Designing a nanobody against a DUF2835 family protein

The starting design is a 126-residue nanobody that lays its CDR3 loop along the strands of its target, a DUF2835 family protein from Alteromonadaceae. Structures and binding effects here are computed, not measured, and may be mistaken.

Target sequence: MSQTYFFSLDVSIQECEQLYTGLHHTVTATAHNGLRVQLPSANLRKFIKPNGIKGVFCMIVDSHNKIQSFQQVK

Starting design: QVQLQESGGGLVQAGGSLRLSCAASGNVSSIHRTGWYRQAPGKERELVASIVSDGITYYADSVKGRFTISRDNAKNTVYLQMNSLKPEDTAVYYCAATPRIAGGLYRGGKPPDDYWGQGTQVTVSS

Predicted starting complex, target first:
Amino acid sequence: MSQTYFFSLDVSIQECEQLYTGLHHTVTATAHNGLRVQLPSANLRKFIKPNGIKGVFCMIVDSHNKIQSFQQVK
Amino acid sequence: QVQLQESGGGLVQAGGSLRLSCAASGNVSSIHRTGWYRQAPGKERELVASIVSDGITYYADSVKGRFTISRDNAKNTVYLQMNSLKPEDTAVYYCAATPRIAGGLYRGGKPPDDYWGQGTQVTVSS
């Protein structure tokens, strides 16, 4: 059984630099349903654009909290 | 810092309507998300509805189709329109604002605390 989380991000390009530091392997986001979700920093790096990260994301996790998919949907 | 002030609670007959207001002041540009929560006696606080700064909304299953969350940016106020109220909706309702640190991201640690209002009582009689 899997769980689906939607969350919005609006991260500046300056803030994105911290995704590359290696000091923090995970980040925490607040889903639209209010739950705090934790994901690897590496999953966000591919969404960095010149204006940062801006959009809506969908994360699906399995019953053991392993990420099955992570995609930008808007 | 952000301050939140709820208003609009009260006593209403089942089937009736109320509109709650959450007025924000202070550094309101720092708000990423505003949520309405409720807590009935003897129960844990639960999320009822939320609205993100990009306009996306969420509703708990128990209130879908009856409650509507909206935002007036000119007034820095988030509303919860509650229709078709049931006795089960009786609770203290709180608004909470989630700060915009790293666009809703928190690295390596505890997320920052939300800002909370004082609460407003909603009582639905049968």

Numbering is sequential along each chain, not by an antibody scheme. In CDR3, Gly103, Tyr106 and Gly108 make backbone hydrogen bonds with target Asp10, Thr28 and Thr26, respectively. Binder Leu105 nestles among target Leu9, Val11, Val27 and Leu44, while binder Arg100 and Asp114 form salt bridges with target Asp10 and Arg36. CDR2 rests against the target's His32 and Asn33 loop, and both CDR1 and CDR2 reach target Ser8.

Each variant swaps binder residues in the working design, the best so far, and is compared with it.

Q: How does Ser50Lys/Tyr58Gly/Pro112Leu fare against the starting design?

A: It is predicted to fare far worse, with no reliable placement on the target. In CDR2, Ser50 had bonded to the backbone of target His32, and Tyr58 had covered target His32 and Asn33; Pro112 in CDR3 only grazed target Arg36. Losing the CDR2 contacts may matter, but no single swap can be blamed.

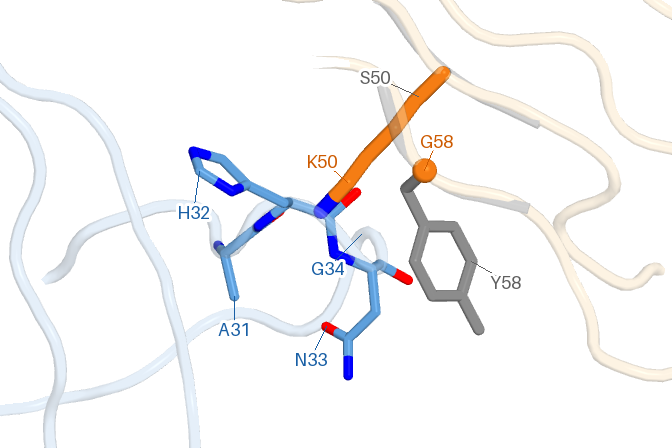
Tyr58Gly and Ser50Lys overlaid on the earlier pose near target Ala31 to Gly34, with old side chains gray, new ones orange and target residues blue. The close-ups each come from a single predicted structure, whose polar contacts are dashed; the text counts only contacts that most of the models share.

Q: True or false: Pro111Gln strengthens binding.

A: False; predicted binding is essentially unchanged. Glutamine keeps this CDR3 proline's packing against target Thr28 and Arg36, and its added hydrogen bond to Arg36 brings no clear benefit.

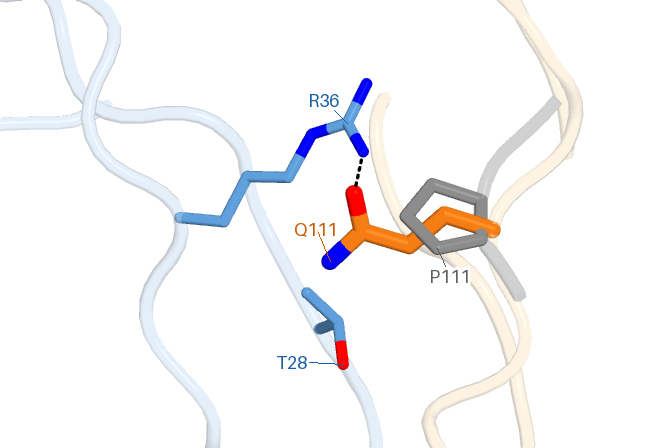
Pro111Gln beside target Thr28 and Arg36.

Q: I only have budget for variants that improve binding. Does Arg33Thr/Gly103Asp/Gly108Val qualify?

A: It doesn't; predicted binding goes down, and the placement becomes uncertain. Arg33 in CDR1 had leaned on target Thr30, and the glycines had paired with the target's backbone. Side chains could crowd that pairing, and an aspartate might repel target Asp10, though these effects cannot be separated.

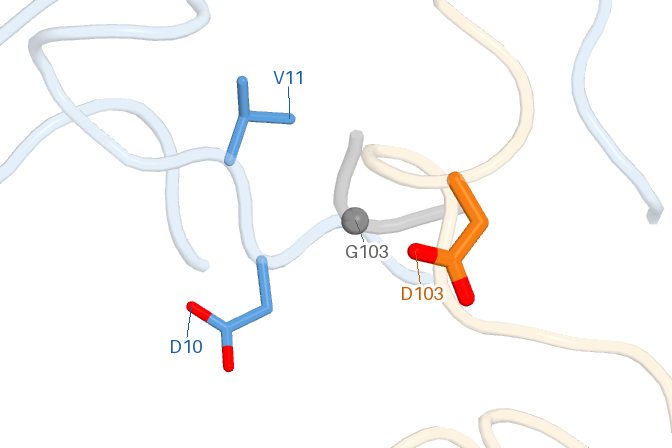
Gly103Asp overlaid on the earlier pose near target Asp10 and Val11.

Q: What does Arg33Gln do to binding?

A: It strengthens predicted binding. Where arginine rested on target Thr30, glutamine hydrogen-bonds to the backbone of target Ala31. Binder Val52 also gains contact with target His32, and binder Pro112 a backbone bond with target Arg36. The shorter, neutral amide seems to fit this spot better. This becomes the working design.

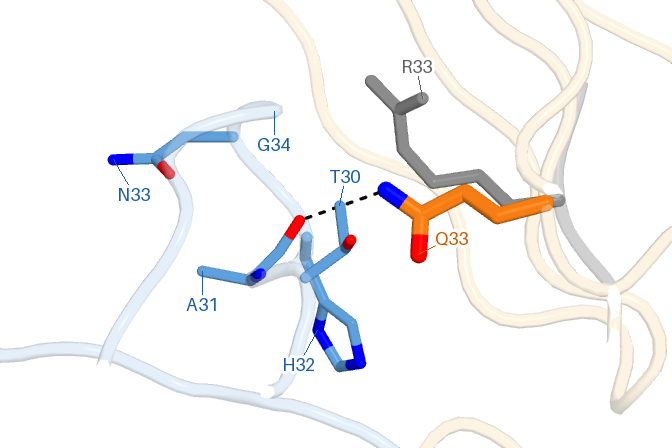
Arg33Gln beside target Thr30 to Gly34.

Q: Say whether Ala102Val hurts or helps binding.

A: Neither, in the prediction. Alanine at this CDR3 position brushes target Val11 and Glu15, and valine sits more fully against Glu15. Other changes may cancel out: binder Leu105, for example, gains target Leu19 and Ala29 but loses Leu44. Alanine stays.

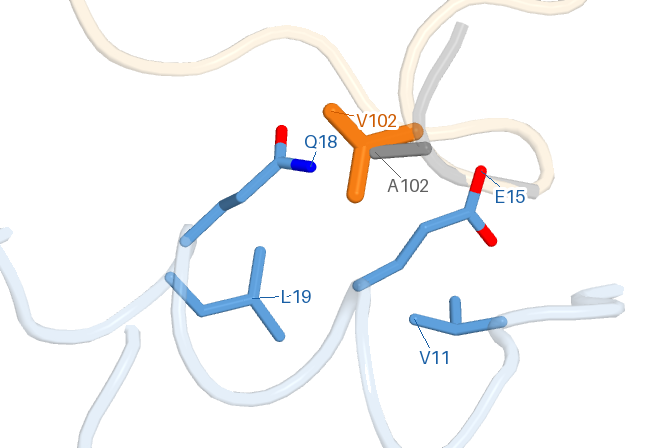
Ala102Val near target Val11, Glu15, Gln18 and Leu19.

Q: Characterise the effect of His32Phe/Leu105Ser/Asp114His on binding.

A: Very unfavourable: predicted binding suffers greatly, and no dependable complex emerges. Binder His32 had bonded to the backbone of target Ser8, Leu105 had filled the hydrophobic pocket, and Asp114 had paired with target Arg36. Small, polar serine is a plausible culprit in that pocket, but is not tested alone.

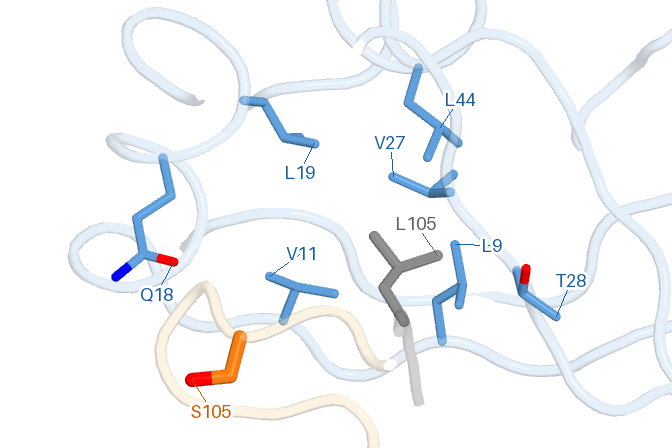
Leu105Ser overlaid on the earlier pose among target Leu9, Val11, Val27 and Leu44.

Q: How does Arg107Tyr fare against the working design?

A: It is predicted to fare better. This CDR3 arginine touched target Gln18 and His24 and hydrogen-bonded to Gln18. Tyrosine extends the packing to target Leu19 and Val27 and bonds instead to the backbone of target Glu15. Its ring probably suits this partly hydrophobic patch better than a charged chain does. The swap is kept.

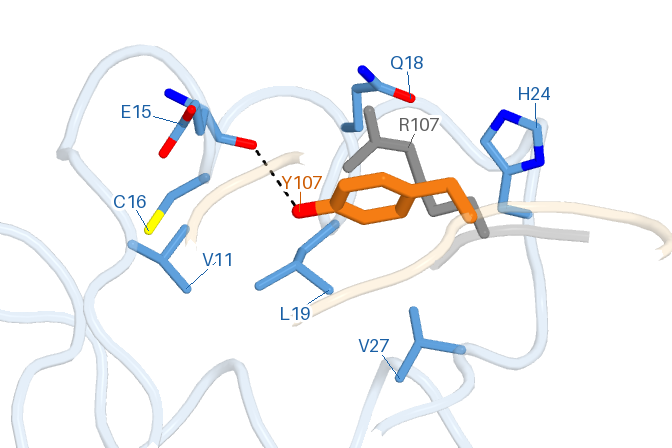
Arg107Tyr among target Glu15, Gln18, Leu19, His24 and Val27.

Q: True or false: Asp54Leu/Tyr58Pro/Tyr106Lys strengthens binding.

A: False; predicted binding gets far weaker, with no trustworthy pose. Asp54 in CDR2 had hydrogen-bonded to target Ser8, Tyr58 had covered the target's His32 loop, and Tyr106 had lain against target Thr28 and Arg36. Losing both rings and putting lysine near a positive arginine could each contribute.

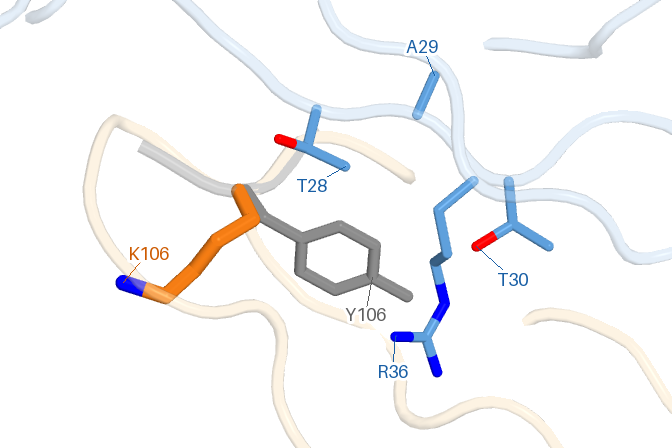
Tyr106Lys near target Thr28, Ala29, Thr30 and Arg36.

Q: If I can only afford improvements, does Gly108Lys qualify?

A: It doesn't; predicted binding falls. In the working design, Gly108 makes a backbone hydrogen bond with target His24. Lysine loses it and merely skims target Thr26. The loop may need glycine's flexibility here.

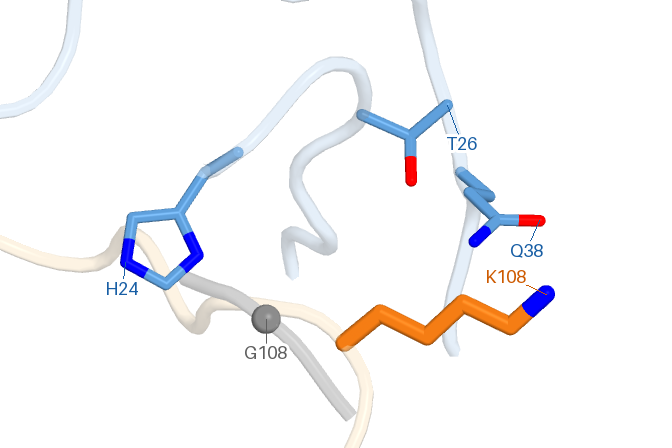
Gly108Lys near target His24, Thr26 and Gln38.

Q: What does Val52Pro do to binding?

A: It greatly weakens predicted binding. Both residues touch target His32, and only binder Tyr106's contact with target Arg36 disappears, so the contacts hardly explain the size of the drop. Proline may strain the CDR2 backbone.

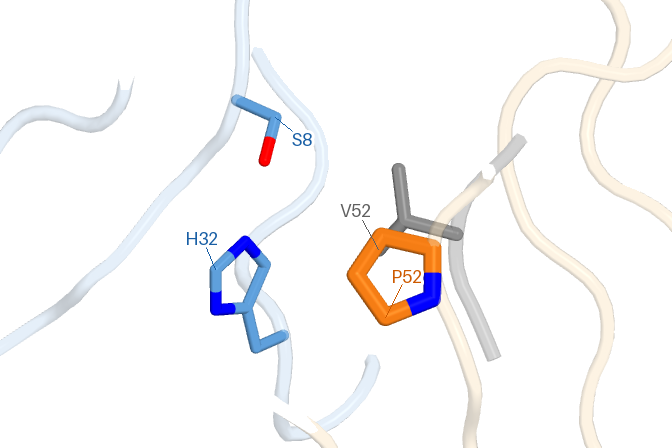
Val52Pro near target Ser8 and His32.

Q: Does Thr98Val/Arg100Asn/Asp114Asn hurt or help binding?

A: It helps, by the prediction. Within CDR3, Val98 keeps threonine's contact with target Thr30. Arg100 by now only grazes target Asp10, and Asn100 makes no lasting contact. Asn114 trades the salt bridge with target Arg36 for a hydrogen bond. Binder Gln33 gains a bond to the backbone of target His32, while binder Tyr106 leaves Arg36. No swap can take the credit alone, and all three are carried forward.

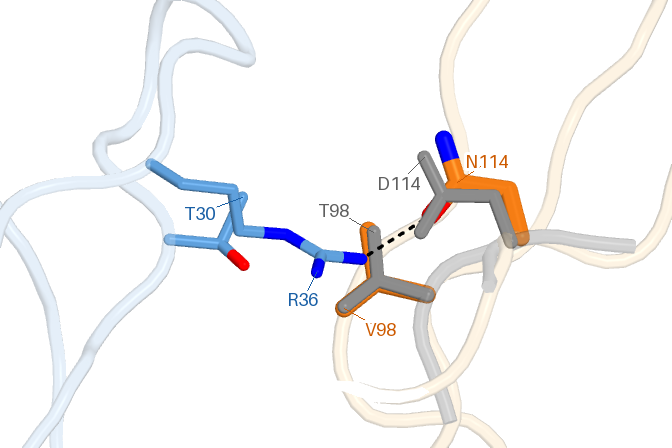
Thr98Val and Asp114Asn beside target Thr30 and Arg36.

Q: Characterise the effect of Gln33Asn on binding.

A: Unfavourable: predicted binding suffers. Glutamine bonds to the backbone of target Ala31 and His32, whereas asparagine only brushes target Thr30 and Ala31. The same amide, one carbon shorter, apparently cannot reach.

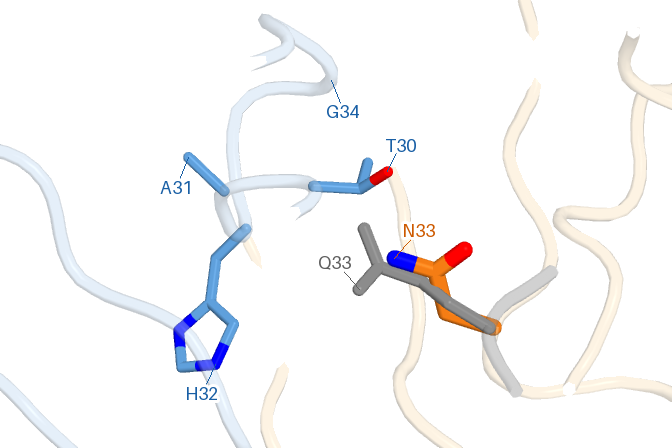
Gln33Asn near target Thr30, Ala31 and His32.

Q: How does Tyr107Ile fare against the working design?

A: It is predicted to fare about equally. Isoleucine gives up the bond to target Glu15 but still covers target Gln18, Leu19, His24 and Val27. This suggests that packing matters more here than the hydroxyl or the ring itself. Tyrosine stays.

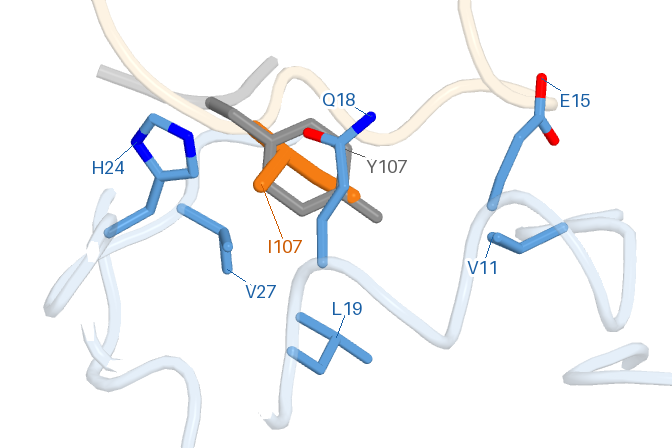
Tyr107Ile among target Glu15, Gln18, Leu19, His24 and Val27.

Q: True or false: Leu105Ile strengthens binding.

A: False; predicted binding barely changes. Isoleucine meets the same target Leu9, Val11, Val27 and Leu44, so the pocket seems to accept either branched shape. Leucine is retained.

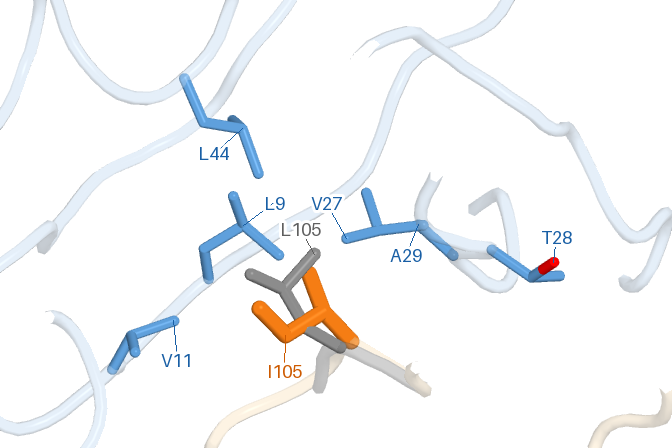
Leu105Ile among target Leu9, Val11, Val27 and Leu44.

Q: With budget only for improvements, does Pro111Gln qualify in the current working design?

A: It doesn't; predicted binding is flat again. Glutamine gives up proline's packing on target Thr28 and adds hydrogen bonds with target Thr30 and Arg36. Meanwhile, binder Tyr106 loses its packing on Thr28 and binder Asn114 its bond to Arg36, perhaps offsetting the gains.

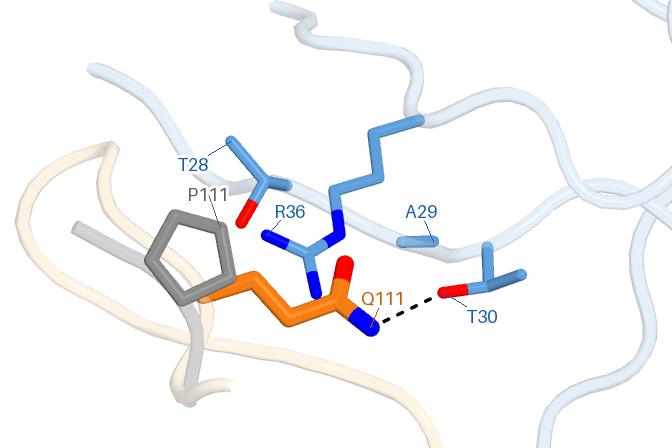
Pro111Gln near target Thr28, Thr30 and Arg36.

Q: What does Ala102Tyr do to binding?

A: Nothing notable; predicted binding holds steady. Alanine now rests on target Glu15, and the much larger tyrosine finds no further partner. As with valine, extra bulk seems to add little.

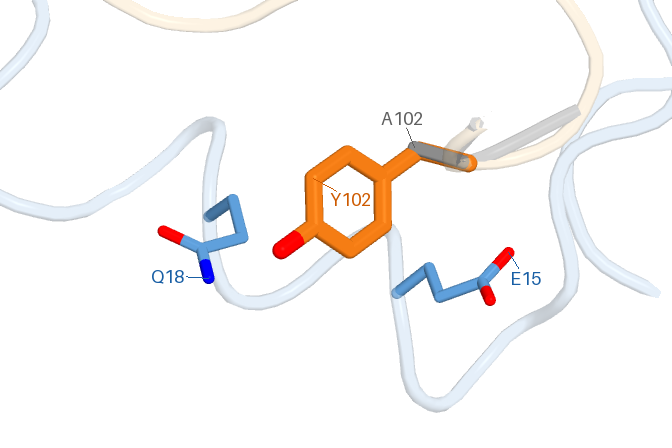
Ala102Tyr beside target Glu15 and Gln18.

Q: Say whether Gly103Phe hurts or helps binding.

A: It is predicted to hurt badly, and the binder shifts on the target. The backbone pairing with target Asp10 is lost, and phenylalanine lands on target Gln18, Leu19, His24 and Val27, the patch Tyr107 covers in the working design. Despite some new contacts, binder Gln33 and Val52 let go of target His32, and binder Ile56 leaves target Val56. The original arrangement probably has no room for the ring.

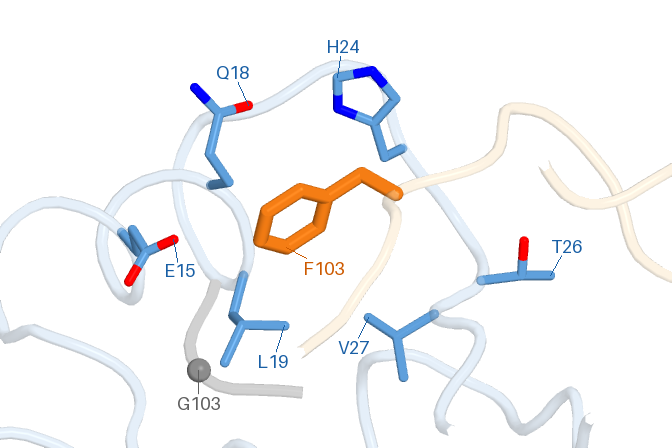
Gly103Phe near target Gln18, Leu19, His24 and Val27, with the old binder overlaid on the new pose.

The best design overall carries Arg33Gln/Thr98Val/Arg100Asn/Arg107Tyr/Asp114Asn. It is predicted to bind far better than the starting design, with moderate confidence in the modelled interface.

Final design: QVQLQESGGGLVQAGGSLRLSCAASGNVSSIHQTGWYRQAPGKERELVASIVSDGITYYADSVKGRFTISRDNAKNTVYLQMNSLKPEDTAVYYCAAVPNIAGGLYYGGKPPDNYWGQGTQVTVSS

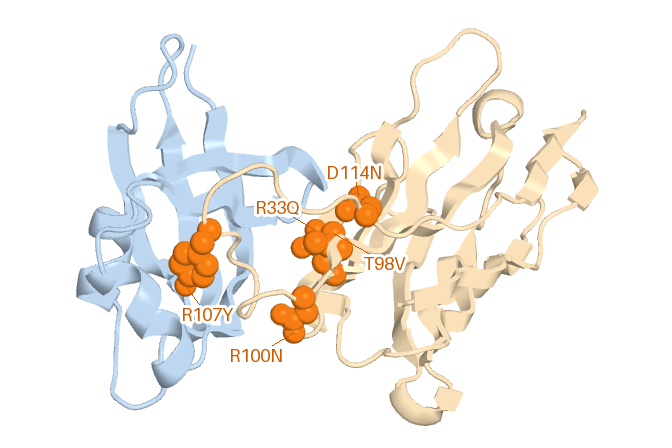
The whole final complex, with the target pale blue, the binder pale orange and side chains that differ from the start as orange spheres.

The predictions favour a CDR3 that pairs with the target's backbone at Asp10 and Thr28 and presents hydrophobic side chains beside those strands. Leucine or isoleucine at binder position 105 suits the pocket of target Leu9, Val11, Val27 and Leu44. Tyrosine or isoleucine at 107 suits the patch of target Gln18, Leu19, His24 and Val27. At binder position 33, glutamine has the reach to bond with the backbone of target Ala31 and His32.

They also favour keeping binder Gly103, Gly108 and Val52, and avoiding bulky side chains at 103 and 108, proline at 52 and asparagine at 33. Binder His32, Ser50, Asp54, Tyr58 and Tyr106 look worth preserving, though they are only changed in combinations. The starting salt bridges appear dispensable, and neither more bulk at 102 nor extra hydrogen bonds at 111 improves predicted binding.